The starting design was a 121-residue nanobody modelled against a largely helical face of ParE, the toxin of a Mesorhizobium parDE type II toxin-antitoxin system.

Target sequence: MSRRVRFRPAARVDLRELYLYIADHASPAVAVAYVRRIRVACEKLEFMSRRGQPRDDLGYGIRTLPFEGRATIVYRIDDIGVQIARVFPAGRDYSSKDIPDET

Starting nanobody: QVQLQESGGGLVQPGGSLRLSCAASGRTSGIYAWSWFRQAPGKEREFVATAFLDVGETFYADSVQGRFTVSRDNAKNTVYLQMNSLKPEDTAVYYCAIYIQRSGGRNEQYWGQGTQVTVSS

The two are predicted to dock like this:
């Protein structure tokens, strides 16, 4: 079965920054495990894409899903699947300007 | 139960290139990530790169982004670090590490013994 979850470049940068932060403030092992769990949670959205909170104020089809109290996954459901738009650290303020329409 | 063997270190002039290898043997099923770290004399061990196998993502430290590339040979159960445009600041012992998820969900980490890279004129 073809996988329909994809990551925007900005989301990949977000994951890298989260990895570096955790590696520096806790340990590389904690960082690897945590980022892997986020990636797994994102992939599961292929099957349960509507589990996140709708956030149409942030853009068409946008949803947010908190992850383990440390991150918020921001994604869009569209005609071809699920697109991971951003992964923000918990407590960060963000707006539609932080989540552009492009892939 | 898992052994990691780094190789490919050595002495090279600034601007040169080296390719490091890390081969894993033993109970290697369940590897989900490979990392490279380095430690210069008198400094803490620092992150260089991590490749996530199950999700196809590779992260690099800012200091090596664009100069270093991670690649894999699955048939040989080996990961590589291609190091280009080397600088004296890259001088360090380079370590590889792997991350394995076992049946039952337990995560394990294994380290290699390191290979010396020296960038000097």
């Amino acid at each position: 079965m073809s996988r329909r979850v994809r990551f925007r470049p900005a989301a990949r940068v977000d994951l890298r920054e989260l990895y570096l932060y955790i590696a520096d403030h806790a340990s590389p092992a904690v960082a690897v495990a945590y980022v892997r769990r986020i990636r797994v949670a994102c992939e599961k959205l292929e099957f349960m894409s509507r589990r996140g909170q709708p956030r149409d104020d942030l853009g068409y089809g946008i949803r947010t899903l908190p992850f383990e109290g440390r991150a918020t996954i921001v994604y869009r459901i569209d005609d071809i699947g699920v697109q991971i738009a951003r992964v923000f650290p918990a407590g960060r303020d963000y707006s539609s300007k932080d989540i552009p329409d492009e892939t | 139960q898992v052994q990691l063997q780094e190789s490919g270190g050595g002495l090279v002039q600034p601007g040169g290139s080296l390719r490091l290898s890390c081969a894993a043997s033993g109970r290697t099923s369940g590897i989900y990530a490979w990392s490279w770290f380095r430690q210069a004399p008198g400094k803490e061990r620092e992150f260089v790169a991590t490749a996530f196998l199950d999700v196809g993502e590779t992260f690099y430290a800012d200091s090596v982004q664009g100069r270093f590339t991670v690649s894999r040979d699955n048939a040989k159960n080996t990961v590589y670090l291609q190091m280009n445009s080397l600088k004296p600041e890259d001088t360090a012992v380079y370590y590889c590490a792997i991350y394995i998820q076992r049946s039952g969900g337990r995560n394990e980490q294994y380290w290699g013994q390191g290979t010396q890279v020296t960038v000097s004129s």

Numbering runs sequentially along each chain, without an antibody scheme. The nanobody's CDR2 loop supplied much of the interface: Phe52 and Phe59 covered target Leu15, Tyr19, Val32 and Val35, while Val55 and Glu57 met target Arg39 and Arg12. Framework Phe37 and Phe47 rested on target Pro28, Tyr19 and Leu20, and CDR1 and CDR3 reached target Ala29, Val32 and Arg36.

All structures and binding changes here were computed, and none was checked by experiment. Each design made one substitution in the reference, meaning the best nanobody up to that point.

## Design 1: Gly56Asp

Gly56Asp was favored by the calculation and became the reference. Neither residue held a steady contact with the target from this CDR2 position, so the contacts did not explain the gain.

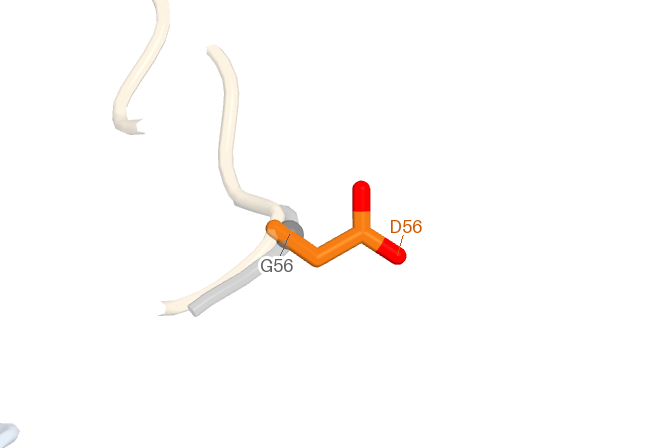
Gly56Asp, with the old residue in gray and the new in orange; target residues, blue in close-ups, are too distant to appear here. Each close-up shows one of several predicted models, with close polar atoms joined by dashes; only those that persist from model to model count as bonds in the text.

## Design 2: Asp54Glu

Asp54Glu was predicted to impair binding and was dropped. Both acids formed a salt bridge with target Arg36, but with glutamate, binder Phe52 lost contact with that arginine and binder Val55 lost a backbone hydrogen bond to target Arg39. The extra length may have displaced CDR2.

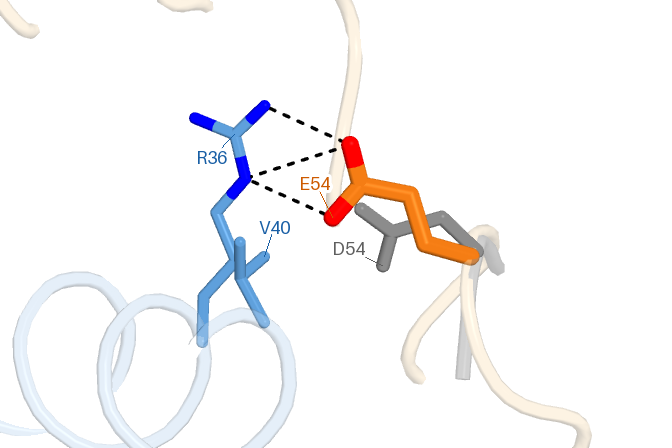
Asp54Glu beside target Arg36 and Val40.

## Design 3: Tyr32Phe

Tyr32Phe left predicted binding about the same, so tyrosine stayed. This CDR1 ring still lay against target Val32 and Arg36 and also reached Ala33, suggesting that the hydroxyl contributed little.

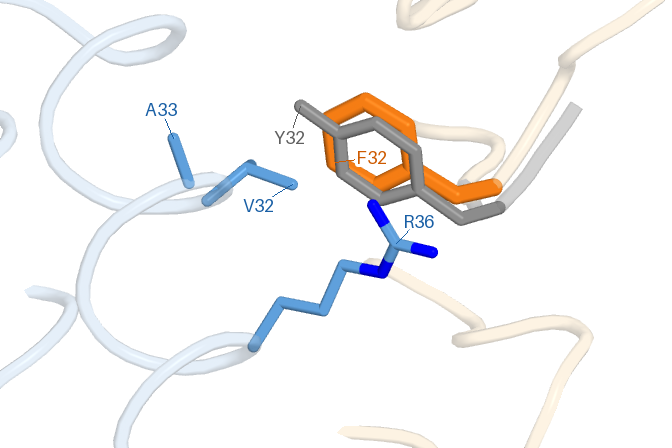
Tyr32Phe with target Val32, Ala33 and Arg36.

## Design 4: Val55Trp

Val55Trp made the nanobody more likely to bind, by the model, and was carried forward. Valine had touched only target Arg39, whereas tryptophan also reached Phe7 and Leu15, probably burying more nonpolar surface. Nearby salt bridges shifted too: binder Asp54 switched from target Arg36 to Arg39, binder Asp56 gained target Arg12, and binder Glu57 lost target Arg39.

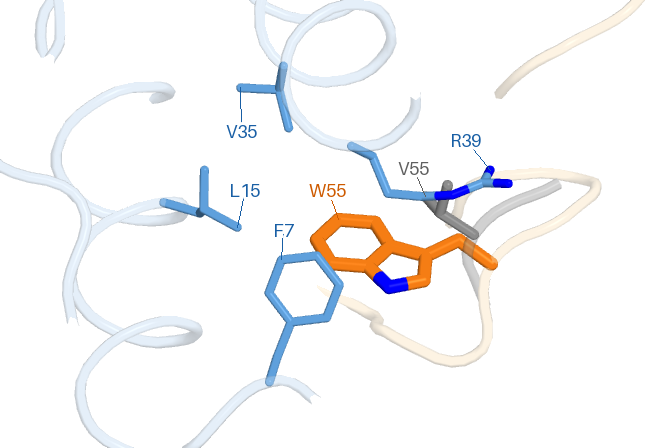
Val55Trp among target Phe7, Leu15, Val35 and Arg39.

## Design 5: Tyr32Ser

The calculation was indifferent to Tyr32Ser, which was not kept. Serine stayed against target Arg36 but gave up Val32. Binder Ala33 picked up that valine, perhaps compensating for the missing ring.

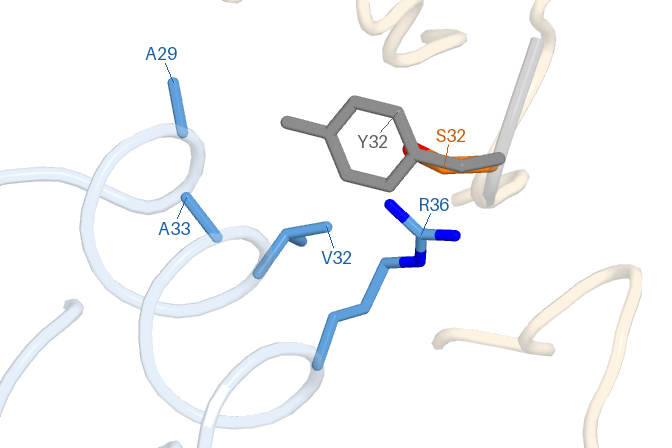
Tyr32Ser near target Ala29, Val32, Ala33 and Arg36.

## Design 6: Phe52Tyr

Phe52Tyr brought no clear change in predicted binding, and the reference stood. Tyrosine kept the contact with target Val35, added Val32 and Arg36, and hydrogen-bonded to the Val32 backbone. Losses elsewhere, including the contact between binder Trp55 and target Leu15, may have offset these gains.

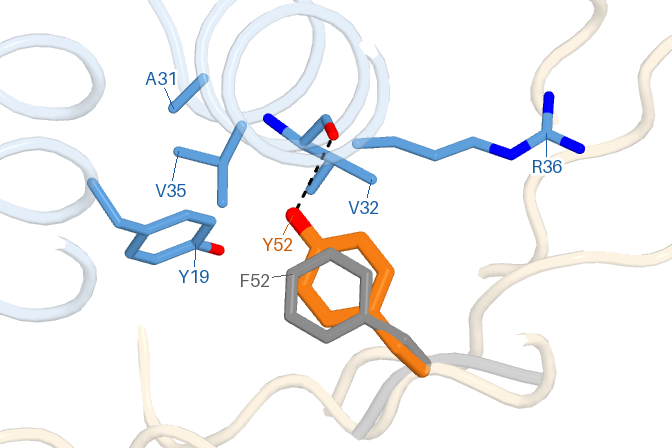
Phe52Tyr with target Tyr19, Ala31, Val32, Val35 and Arg36.

## Design 7: Tyr32Gln

With Tyr32Gln, the nanobody was about as likely to bind, by the model, so tyrosine remained. Glutamine traded contact with target Val32 for a hydrogen bond to Arg36. Every residue tried here touched that arginine, and a ring appeared unnecessary.

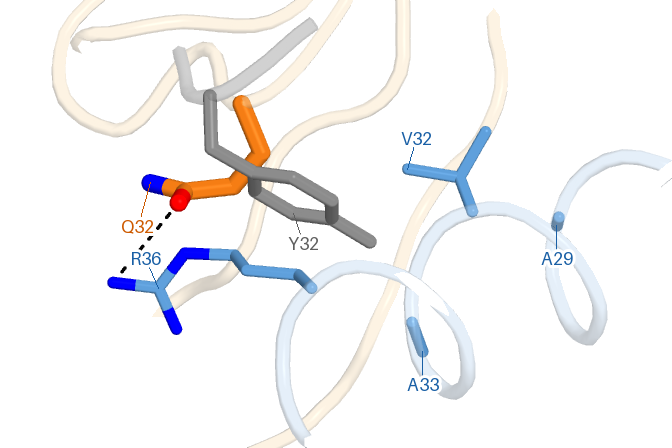
Tyr32Gln alongside target Ala29, Val32, Ala33 and Arg36.

## Design 8: Tyr99Trp

Tyr99Trp was disfavored by the calculation and set aside. Both CDR3 rings sat on target Ala29 and Val32, so the added bulk found no new partner. Binder Asp56 lost its salt bridge to target Arg12, but that had also happened in neutral designs, leaving the cause unclear.

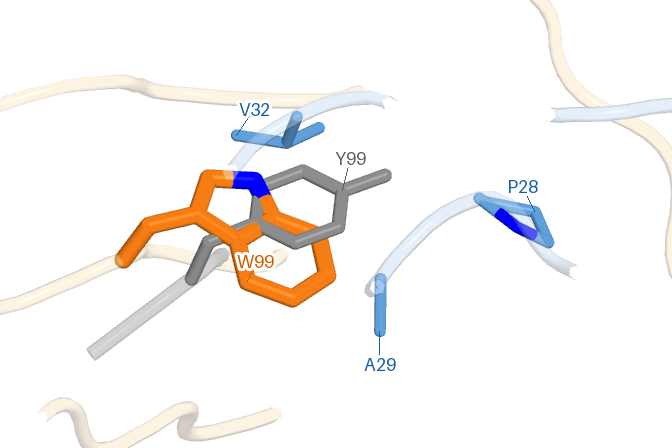
Tyr99Trp beside target Pro28, Ala29 and Val32.

## Design 9: Phe59His

Phe59His was predicted to impair binding severely and was discarded. Phenylalanine had spanned target Leu15, Arg16, Tyr19 and Val35. The variant could not be placed reliably, so its contacts were unknown, but a smaller, more polar ring plausibly suited this largely hydrophobic patch poorly.

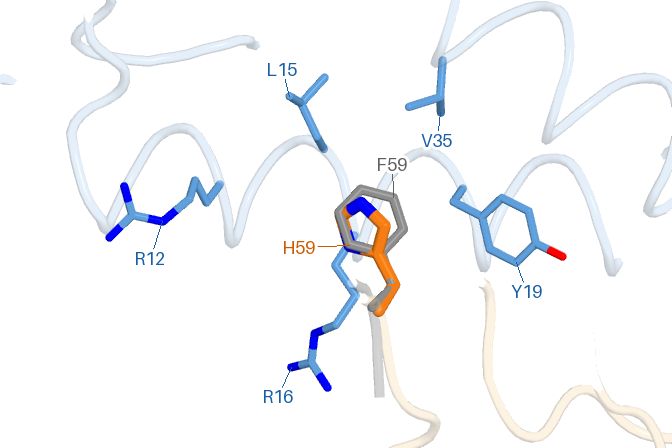
Phe59His with target Arg12, Leu15, Arg16, Tyr19 and Val35.

## Design 10: Phe52Leu

Phe52Leu made binding far less likely, by the model, and was not adopted. The reference ring had rested on target Val35, while leucine yielded no trustworthy arrangement of the complex. Since tyrosine had been tolerated, a flat aromatic shape may have mattered more than hydrophobicity alone.

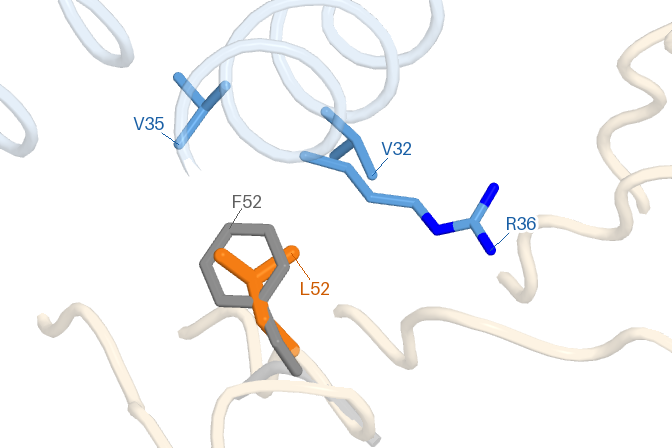
Phe52Leu near target Val32, Val35 and Arg36.

## Design 11: Tyr99Leu

The calculation disfavored Tyr99Leu, leaving the reference unchanged. Leucine held on to target Val32 but no longer reached Ala29, apparently covering less of the helix than tyrosine had.

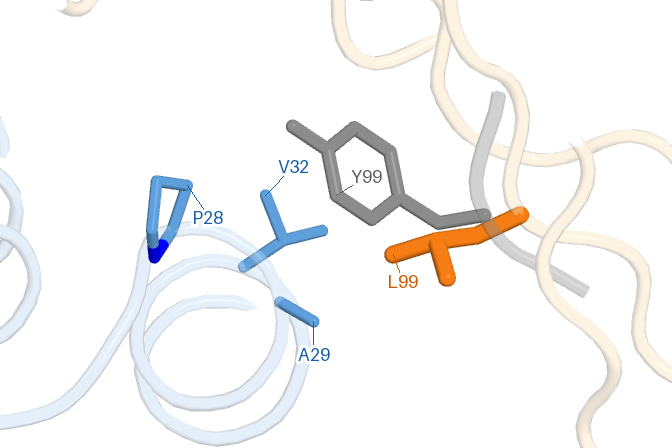
Tyr99Leu with target Pro28, Ala29 and Val32.

## Design 12: Phe52Val

Phe52Val was strongly disfavored by the calculation and was dropped. As with leucine, no dependable complex emerged. This second aliphatic replacement strengthened the inference that the surface around target Val35 called for a ring.

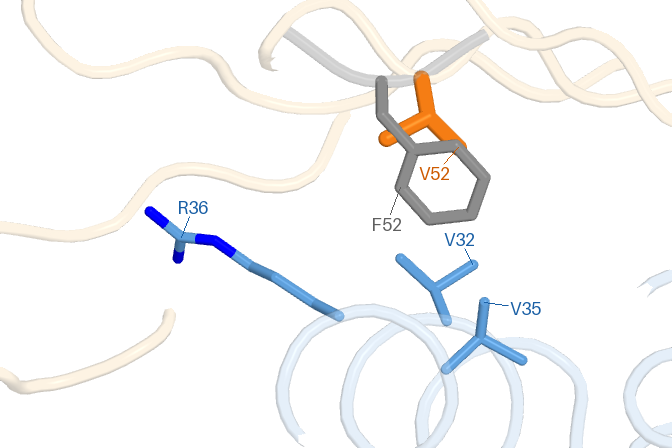
Phe52Val alongside target Val32, Val35 and Arg36.

## Design 13: Glu57Met

Glu57Met was predicted to improve binding and joined the reference. Methionine gave up the salt bridge to target Arg12 but still lay against that residue, and it also reached target Phe7. Its flexible, nonpolar chain probably extended the hydrophobic patch formed by binder Trp55, which now touched target Val35 as well. Binder Leu53 and Asp56 gained backbone hydrogen bonds to target Arg39 and Arg12, respectively, although binder Asp54 lost its salt bridge.

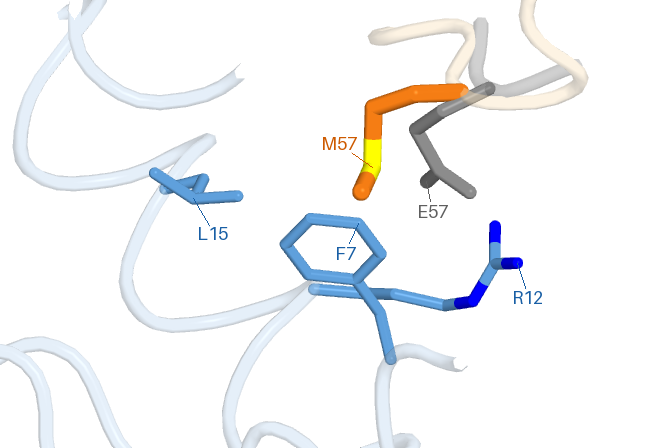
Glu57Met beside target Phe7, Arg12 and Leu15.

## Design 14: Tyr99Asn

Tyr99Asn left the nanobody much less likely to bind, by the model, and was rejected. Like leucine, asparagine retained target Val32 and lost Ala29. Placing a polar amide on this nonpolar surface may have added to the cost.

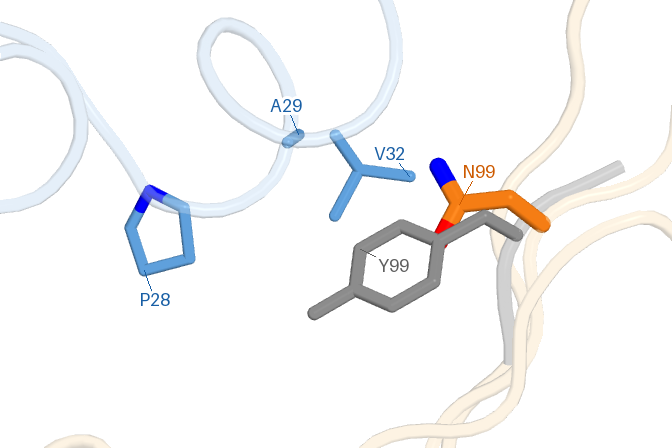
Tyr99Asn near target Pro28, Ala29 and Val32.

## Design 15: Ser35Met

Ser35Met was predicted to impair binding greatly, so serine stayed. The small CDR1 residue had only grazed target Tyr19 and Val32, whereas methionine pressed against Pro28 and Val32. Binder Gln65 gained a hydrogen bond to target Arg16, while binder Asp56 lost its backbone bond to target Arg12. The bulk may have changed how the whole nanobody was seated.

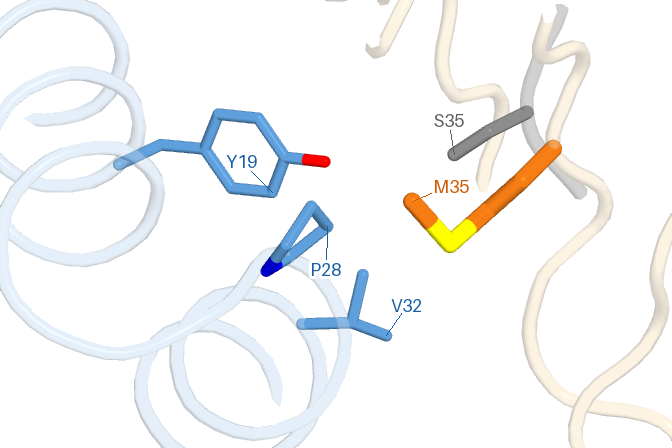
Ser35Met with target Tyr19, Pro28 and Val32.

## Design 16: Phe59Leu

Phe59Leu was disfavored by the calculation and went no further. Leucine kept target Arg16 and Tyr19 but lost Leu15 and Val35, and the hydrogen bond from binder Thr50 to target Tyr19 disappeared. Together with histidine, this suggested that the position needed both reach and nonpolar character.

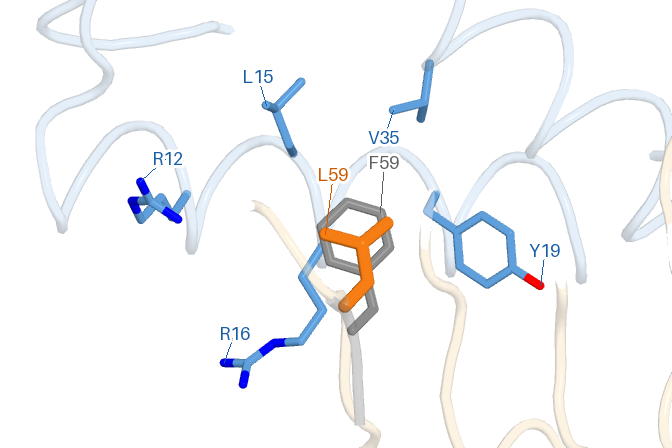
Phe59Leu among target Arg12, Leu15, Arg16, Tyr19 and Val35.

## Design 17: Trp55Asp

The calculation heavily disfavored Trp55Asp, and tryptophan was retained. Aspartate formed a salt bridge with target Arg39 but abandoned Phe7, Leu15 and Val35 and sat near the like charge of target Glu43. Backbone hydrogen bonds at binder Leu53, Asp54 and Asp56 also vanished. The new charge pair apparently could not make up for these changes.

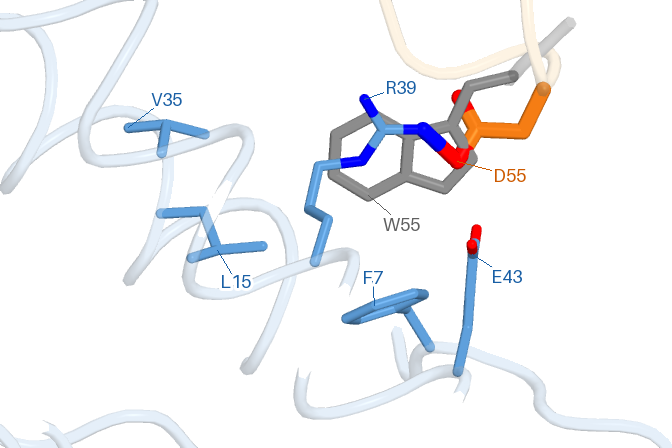
Trp55Asp with target Phe7, Leu15, Val35, Arg39 and Glu43.

## The resulting nanobody

The best design overall was Gly56Asp + Val55Trp + Glu57Met. By the model, it was far more likely to bind than the starting nanobody, though confidence in its predicted interface was only moderate.

Final sequence: QVQLQESGGGLVQPGGSLRLSCAASGRTSGIYAWSWFRQAPGKEREFVATAFLDWDMTFYADSVQGRFTVSRDNAKNTVYLQMNSLKPEDTAVYYCAIYIQRSGGRNEQYWGQGTQVTVSS

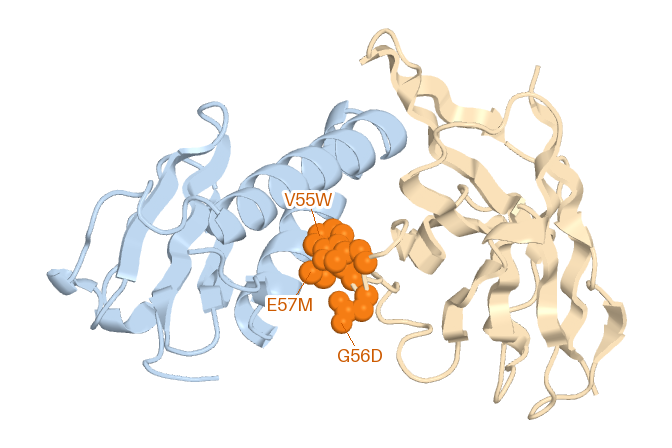
The final complex, with the target in pale blue, the binder in pale orange and the side chains from Gly56Asp + Val55Trp + Glu57Met as orange spheres.

## What this target wanted

Despite the many arginines on this face of ParE, the predictions mostly favored nonpolar coverage by CDR2. Binder position 55 did best with tryptophan and position 57 with methionine, both reaching target Phe7. Position 59 favored phenylalanine, and position 52 an aromatic ring, either phenylalanine or tyrosine. Aspartate was preferred to glycine at 56, though its salt bridge to target Arg12 appeared only in later designs. In CDR3, Tyr99 suited target Ala29 and Val32 better than the larger or smaller residues tried.

Binder position 32 was permissive. Binder Phe37, Phe47, Thr50, Tyr60, Asp62 and Gln101 made contacts in both the starting and final complexes, but their preferences went untested. The predictions argued against shrinking the binder's rings at 52, 55, 59 or 99, lengthening Asp54, or putting a bulky residue at 35, even when the substitution offered a new contact or salt bridge.